# Designing a minibinder for a polysaccharide deacetylase

A lone tryptophan sits in a loop at this site, beside a helical stretch rich in leucine, alanine and arginine. The target is a polysaccharide deacetylase from the Terrabacteria group, possibly one domain of it, and the binder is a 68-residue helical miniprotein. Nothing here was tested at the bench: every structure and every change in binding is a model's prediction.

Target sequence: MIRRLPRVLMYHSISRPAAGPDDLCVSPERFAEQMLALRSAGLRGVCMRELRAAAEAGRGRRLVGLTFDDAYRDFLETAVPVLERLGFTATVFAVAGMLGKENTWEHRGGTRPRLELLDAAGLREASGRGMEVGSHTTTHPRLSHVEGEELEREVAGSRRLLQEELGLPVEGLCYPYGDLSRPAILAARRAGYRYACATKWRAEGSVYDWPRIFVSEEDTPLRLRAKLALDALRRLGRRSRSGA

Starting binder: ERLSFDEFEELESPDDLINALFSRVKNPRELREQLDRIMAEVRGSASPEENRELDRIIEIVLAAYEAR

Predicted complex (target, then binder):
Amino acid sequence: MIRRLPRVLMYHSISRPAAGPDDLCVSPERFAEQMLALRSAGLRGVCMRELRAAAEAGRGRRLVGLTFDDAYRDFLETAVPVLERLGFTATVFAVAGMLGKENTWEHRGGTRPRLELLDAAGLREASGRGMEVGSHTTTHPRLSHVEGEELEREVAGSRRLLQEELGLPVEGLCYPYGDLSRPAILAARRAGYRYACATKWRAEGSVYDWPRIFVSEEDTPLRLRAKLALDALRRLGRRSRSGA
Amino acid sequence: ERLSFDEFEELESPDDLINALFSRVKNPRELREQLDRIMAEVRGSASPEENRELDRIIEIVLAAYEAR
């Protein structure tokens, strides 16, 4: 049983988009600086599977979860080499119906850069190098906008599809846009997921509503350390007020 | 203007918190005063190790302010 959820960082793409800065893109150089900042602070970046196991054993204090949404090709090509040099691991959340395609959900109503997604072989390679693969649903919808059989296809269906395609266990879900509902949480439990990540920063959450800390290009090493320090302050304050 | 602990707990992003803290102060001394106020309740029930952690938090946040 996990009594307090460990902190988790939220990344998307590690790239330098041609059209200029994008909030969801962190440059390769900045990402390397951010990972070194974690190590300098005495922390080790780990995938959610590793984080959960340590937290269940009461040993998560020096750990920080590293998560990457959408499974862009740059996760494998750019992020993983940086992580490996530091002995870090991470979780990548793949959109099960879009392997090897592009982030077309961004193109329908946005101006985000067009980015390639990892295919099954790329996800298997990432797993073979120590990374965890999780699900980001089948088609990346706002889960509060779907129900019934469609919800089950997005949540349970994505887990089945990824496990079949990859030959790997898939234990984690990540809610697109951080958009969840009670039906989506219940669907994640029924589907056999062991955890699910949201987006908002909160002092408390739950295993199926795991809060994360957003990281951007603006996060210099010192700014990232300050965000982690303020997270720790908030957690200490919550314990003080709850009488823990 | 002051950032209360209740406001602190309701923010949904550390970026919003950093921005709120940094915009309310003119210099590092004022920032330390803000942090001391926010931390006062926590320090009252904190162990010696937790108080050392709070001291480290102040120095890290001040360093980020100086480097902004």
């Amino acid at each position: 049983m996990i009594r307090r959820l460990p902190r988790v960082l939220m990344y998307h793409s590690i790239s330098r988009p041609a059209a200029g800065p994008d909030d969801l893109c962190v440059s390769p150089e900045r990402f390397a600086e951010q990972m070194l900042a974690l190590r300098s602070a005495g922390l080790r970046g780990v995938c959610m599977r590793e984080l959960r196991a340590a937290a269940e054993a009461g040993r998560g204090r020096r750990l920080v979860g590293l998560t990457f949404d959408d499974a862009y090709r740059d996760f494998l090509e750019t992020a993983v080499p940086v992580l490996e040099r530091l002995g870090f691991t991470a979780t990548v959340f793949a959109v099960a119906g879009m392997l090897g395609k592009e982030n077309t959900w961004e193109h329908r109503g946005g101006t985000r850069p067009r980015l390639e997604l990892l295919d099954a072989a790329g996800l298997r390679e990432a797993s073979g190098r120590g990374m965890e693969v999780g699900s980001h649903t089948t088609t990346h919808p706002r889960l509060s906008h779907v129900e019934g059989e469609e919800l089950e296809r997005e949540v349970a269906g994505s887990r089945r599809l990824l496990q079949e395609e990859l030959g790997l266990p898939v234990e984690g879900l990540c809610y697109p846009y951080g958009d969840l509902s009670r039906p989506a949480i219940l669907a994640a439990r029924r589907a056999g997921y062991r955890y699910a990540c949201a987006t908002k920063w909160r002092a408390e959450g739950s295993v199926y509503d795991w809060p994360r800390i957003f990281v951007s290009e603006e996060d210099t090493p010192l700014r990232l350390r300050a965000k982690l320090a303020l997270d720790a302050l908030r957690r200490l304050g919550r314990r003080s007020r709850s009488g823990a | 203007e002051r950032l209360s602990f209740d406001e602190f707990e309701e923010l949904e992003s550390p970026d919003d918190l950093i921005n709120a803290l940094f915009s309310r102060v003119k210099n590092p001394r004022e920032l330390r005063e803000q942090l001391d106020r926010i931390m006062a309740e926590v320090r009252g029930s904190a162990s010696p190790e937790e108080n050392r952690e709070l001291d480290r938090i102040i120095e890290i946040v001040l360093a980020a302010y100086e480097a902004r």

The tryptophan is W201. Residues numbered 200 and above belong to the target, and the lower numbers to the binder. Each trial edits the incumbent, the best design so far, and is compared with it.

## 1. D15V

Q: What does D15V, early in helix 2, do to the starting design?

A: Predicted binding is greatly reduced. D15 forms salt bridges with target R223 and K227, despite lying near the acidic D219. Valine gives these up for contact with F214, and binder E12 loses its backbone hydrogen bond to W201. The charge pairing probably outweighs any repulsion from D219. The edit is dropped.

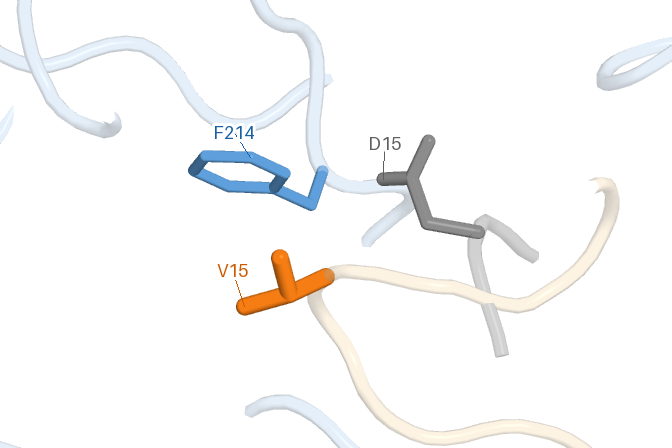
D15V near target F214, with the old binder laid onto the new pose, the old side chain gray, the new one orange and target residues blue. Throughout, dashed lines are the polar contacts of just the one model drawn; some don't hold up in repeat predictions, and the text doesn't count them.

## 2. D6E and M39L

Q: How does the design fare with D6E in helix 1 and M39L in helix 3?

A: The pair reduces predicted binding. D6 forms a salt bridge with R241, whereas the longer glutamate finds no lasting partner. Leucine rests against L233 as methionine does, but binder L21 loses L230 and V42 loses L236. Either edit could be responsible, and neither is kept.

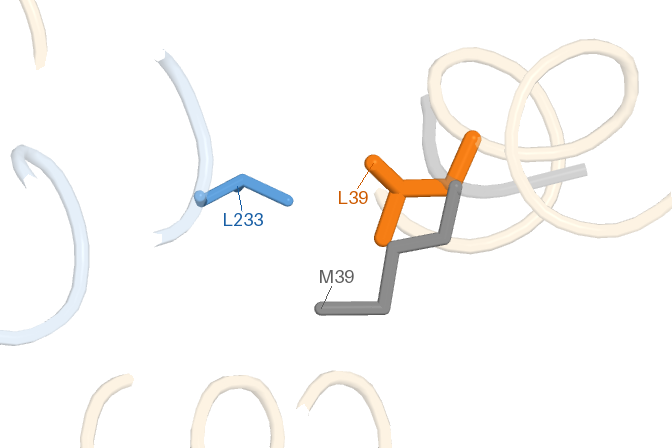
M39L beside target L233.

## 3. E50W

Q: What follows from E50W in helix 4?

A: Predicted binding is reduced. E50 both lies against L236 and pairs with R239. Tryptophan keeps only the leucine contact, while binder E53 and L54 lose theirs with that same residue. The ring may crowd its neighbours as well as removing a useful charge, so E50 stays.

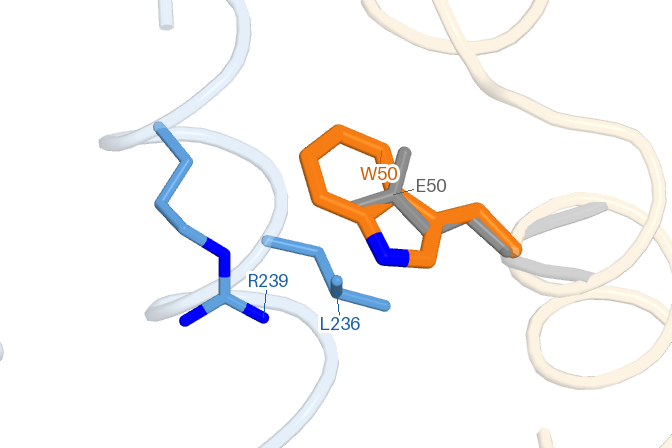
E50W with target L236 and R239.

## 4. V42I

Q: V42I adds one carbon to helix 3. With what result?

A: Predicted binding improves. Isoleucine keeps valine's contacts with L236 and G237 and also reaches S240; elsewhere, binder P14 gains I213. Glycine has no side chain, so the surface there plausibly has room for a slightly larger nonpolar group. This design becomes the incumbent.

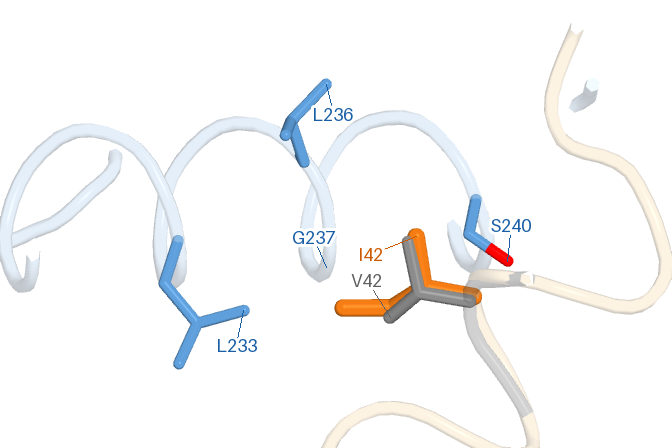
V42I with target L233, L236, G237 and S240.

## 5. F8D

Q: What is the effect of F8D in helix 1?

A: Predicted binding is sharply reduced. The phenylalanine lies against L233 and R234, while aspartate holds on to nothing. Binder F5 and D6 also lose R241, and L11 loses its backbone hydrogen bond to R234. The ring appears to seat this whole segment, which a small acid cannot do even near arginines. F8 is retained.

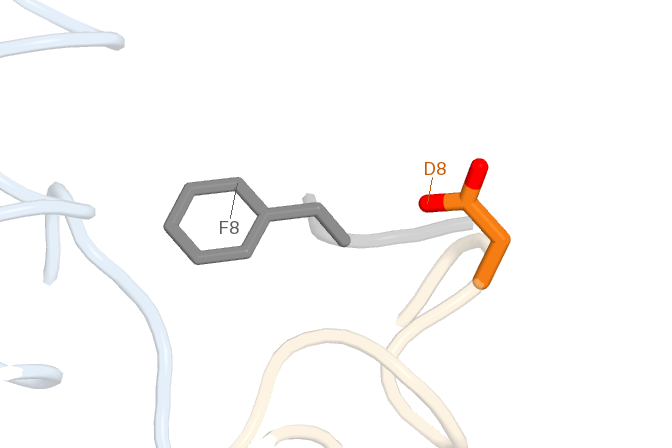
F8D, with the old binder laid onto the new pose and no target residue close enough to draw.

## 6. D15Y and I57W

Q: What happens with the aromatic pair D15Y, in helix 2, and I57W, in helix 4?

A: Together they greatly reduce predicted binding. Tyrosine trades the R223 and K227 salt bridges for contact with F214, although binder D16 picks up R223. Tryptophan keeps isoleucine's contacts with A229, A232 and L233 and adds L236. Binder E12 loses its hydrogen bond to W201, and P14 loses W201 and I213. The pattern recalls trial 1, but the edits cannot be judged separately. Both are dropped.

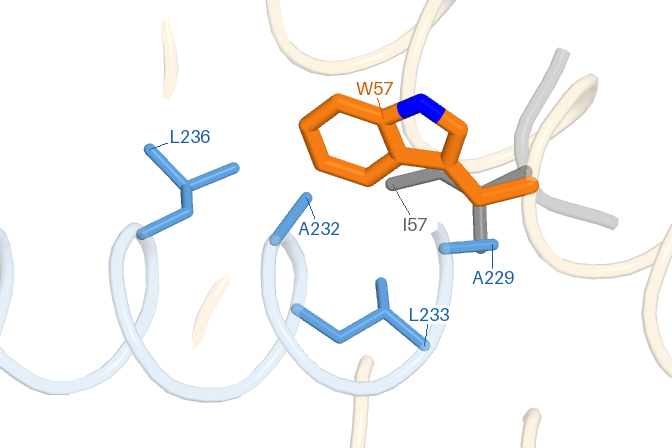
I57W with target A229, A232, L233 and L236.

## 7. I18R

Q: How does the complex respond to I18R in helix 2?

A: There is a large reduction in predicted binding. Isoleucine nestles against L230, R223 and K227, whose long side chains offer nonpolar surface. Arginine instead brings a positive charge near R223 and K227, and the binder settles into a different position. D15 loses its salt bridge to R223, L17 loses W201 and L21 loses L230. Repulsion and lost packing are the likely causes, and I18 stays.

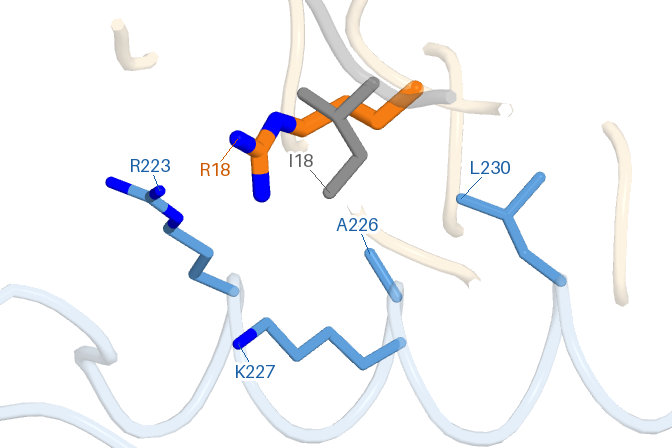
I18R with target R223, A226, K227 and L230.

## 8. F5W and D15Q

Q: What comes of combining F5W in helix 1 with D15Q in helix 2?

A: Predicted binding is reduced. Tryptophan keeps the R241 contact and adds G237, and binder E9 gains a salt bridge to R241. Glutamine touches K227 but, being neutral, forms no salt bridge with it or R223. That loss fits the other edits at position 15, though F5W may contribute. The incumbent stands.

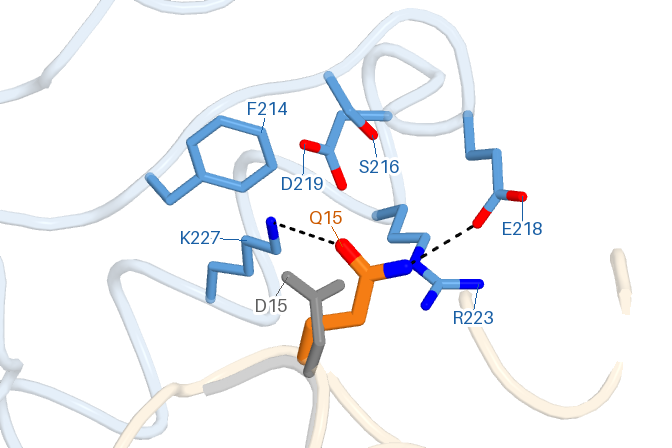
D15Q with target F214, S216, E218, D219, R223 and K227.

## 9. E9R

Q: E9R reverses a charge in helix 1. What is the outcome?

A: The reversal improves predicted binding. E9 makes a backbone hydrogen bond with R234, whereas arginine only grazes R234 and G237, and binder F5 loses R241. These contacts do not explain the gain. The design, now carrying I42 and R9, becomes the incumbent.

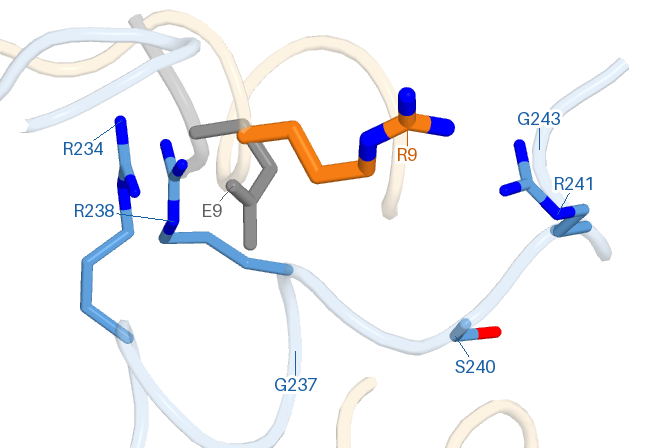
E9R with target R234, G237, R238, S240, R241 and G243.

## 10. I42R and A64L

Q: What do I42R in helix 3 and A64L in helix 4 do together?

A: They reduce predicted binding. Arginine keeps isoleucine's contacts with L236 and G237 and hydrogen-bonds to the L236 backbone. Leucine lies against L222, R223 and A226, where alanine only brushes L222 and A226. However, binder E50 and E53 lose L236, which may offset these additions. Neither edit is isolated, and neither is carried forward.

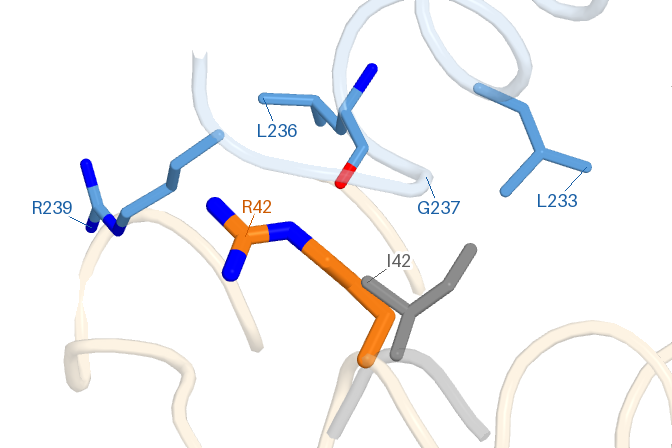
I42R with target L233, L236, G237 and R239.

## 11. P14D

Q: Where does P14D, at the start of helix 2, leave the design?

A: Predicted binding is much reduced. Proline sits against W201, I213 and K227. Aspartate keeps I213 and K227 and gains a salt bridge to R234, but it leaves W201 and lies near the acidic D231. Binder L17 also loses W201. The new ion pair seems a poor exchange for nonpolar cover on the tryptophan, so P14 remains.

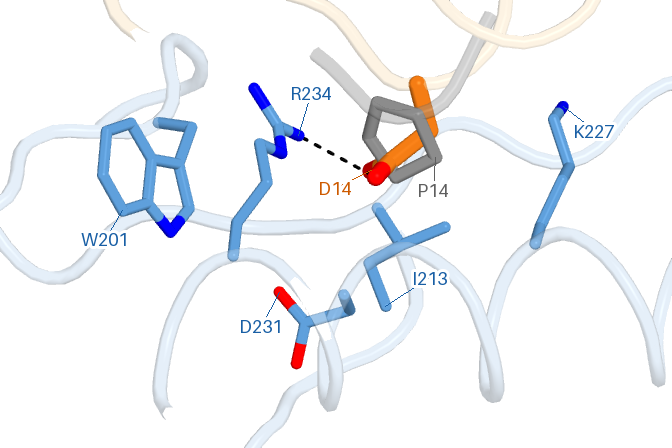
P14D with target W201, I213, K227, D231 and R234.

## 12. S13K

Q: What does S13K do in the loop before helix 2?

A: It greatly reduces predicted binding. Serine only skims W201, and lysine has no persistent target partner. Yet binder P14 and L17 both lose W201, and I42 loses L236, although helix 1 gains contacts. Serine often caps the start of a helix, so S13 may work indirectly by positioning its neighbours. The edit is dropped.

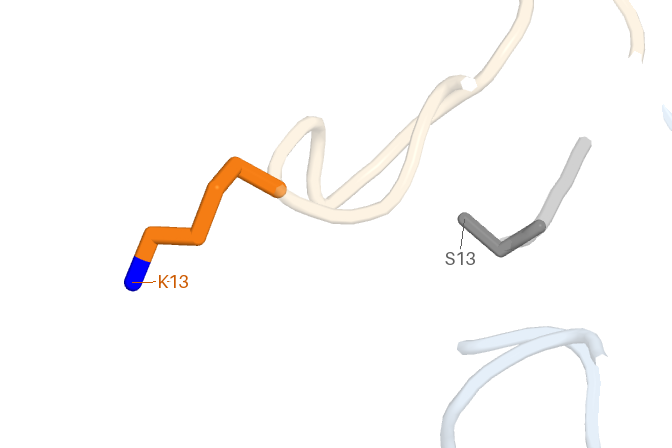
S13K, with the old binder laid onto the new pose and no target residue near enough to show.

## 13. L11E and L54Y

Q: How do L11E, in that same loop, and L54Y, in helix 4, affect the design?

A: With both, predicted binding is strongly reduced. L11 lightly touches W201 and R234, and glutamate keeps only the faint W201 contact. Tyrosine meets L236 as leucine does. Binder E12 loses its packing and salt bridge with K200 and its backbone hydrogen bond to W201. This suggests a disturbed loop, though L54Y cannot be ruled out as the cause. Both are discarded.

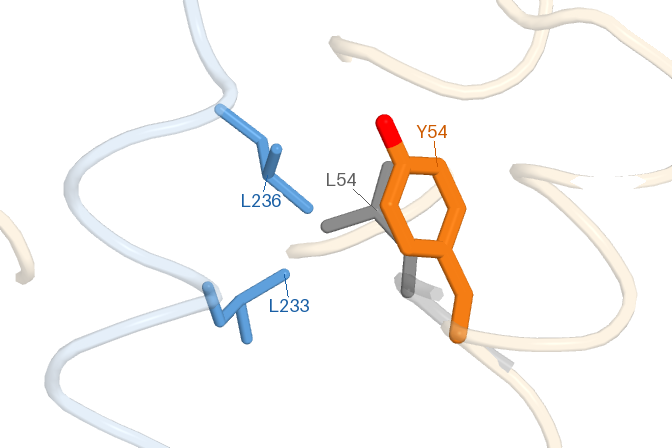
L54Y with target L233 and L236.

## 14. R9L and S45H

Q: What results from R9L in helix 1 and S45H in helix 3?

A: Predicted binding is improved. Where arginine makes only glancing contact, leucine lies against G237, R238 and R241, and its backbone hydrogen-bonds with R234. Histidine hydrogen-bonds to S240, whereas serine in the incumbent merely brushes R239. Binder F5 also regains G237 and R241. The fit around this end of the target helix looks closer, but the credit cannot be divided. Both edits enter the incumbent.

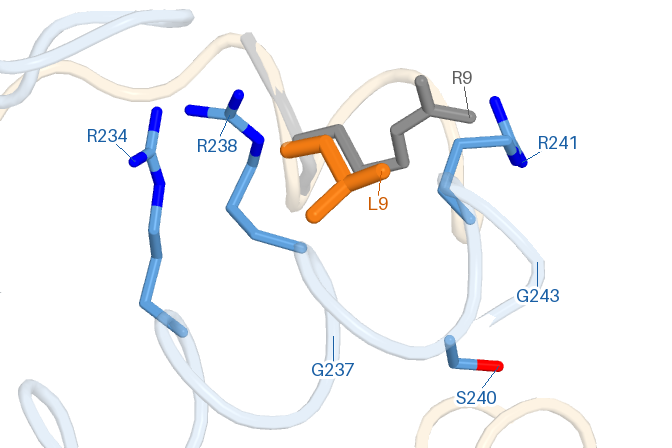
R9L with target R234, G237, R238, S240, R241 and G243.

## 15. E12D

Q: E12D shortens an acidic side chain in the loop. What is the effect?

A: Predicted binding is essentially unchanged. Like glutamate, aspartate rests against K200, forms a salt bridge with it and hydrogen-bonds to W201, backbone to backbone. Either length apparently reaches the flexible lysine. The incumbent keeps E12.

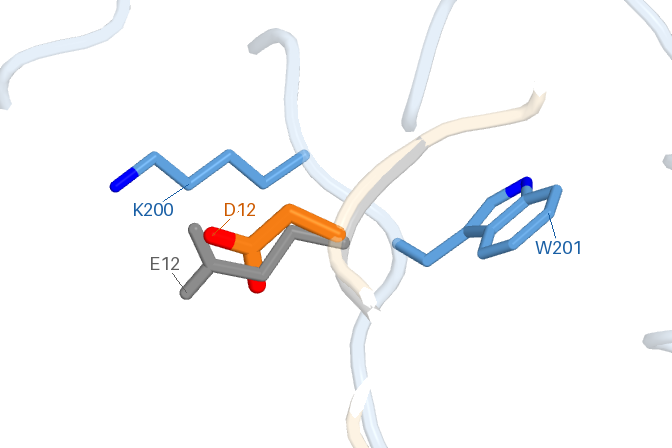
E12D with target K200 and W201.

## What this target wants from a binder

The best design is the one from trial 14, which differs from the start by E9L, V42I and S45H. Its predicted binding is greatly improved over the start, and its interface is modelled with confidence.

Final binder: ERLSFDEFLELESPDDLINALFSRVKNPRELREQLDRIMAEIRGHASPEENRELDRIIEIVLAAYEAR

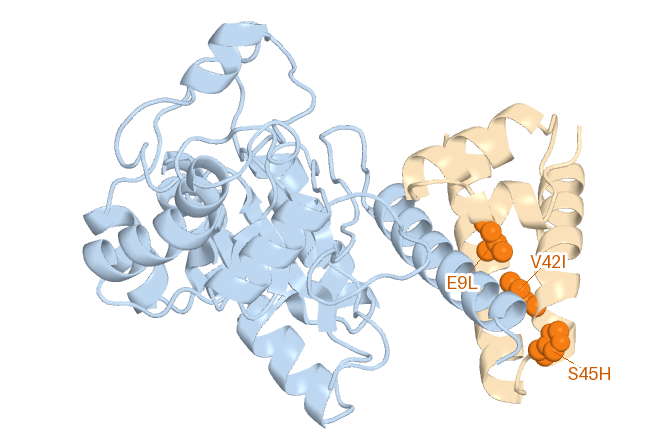
The final complex, with the target pale blue, the binder pale orange and the side chains that differ from the start as orange spheres.

The predictions favor nonpolar cover along the target helix: F8 against L233 and R234, I18 against L230, R223 and K227, and isoleucine rather than valine at position 42, over L236 and G237. L21, M39, L54, I57, I60 and V61 extend this surface, though none was tested alone. L9 and H45 are favored as a pair near the helix's end.

At W201, the predictions favor P14 and L17 against the ring, with serine just ahead at position 13. Around the nonpolar surface they favor acids facing the target's basic residues: D15 at R223 and K227, E50 at R239, glutamate or aspartate at position 12 for K200, and probably D6 at R241.

They argue against charged replacements for F8, P14 or I18, lysine at position 13, and trading D15 or E50 for a hydrophobic side chain. New contacts alone are a poor guide, since several edits add them while established ones, especially at W201 and L236, slip away.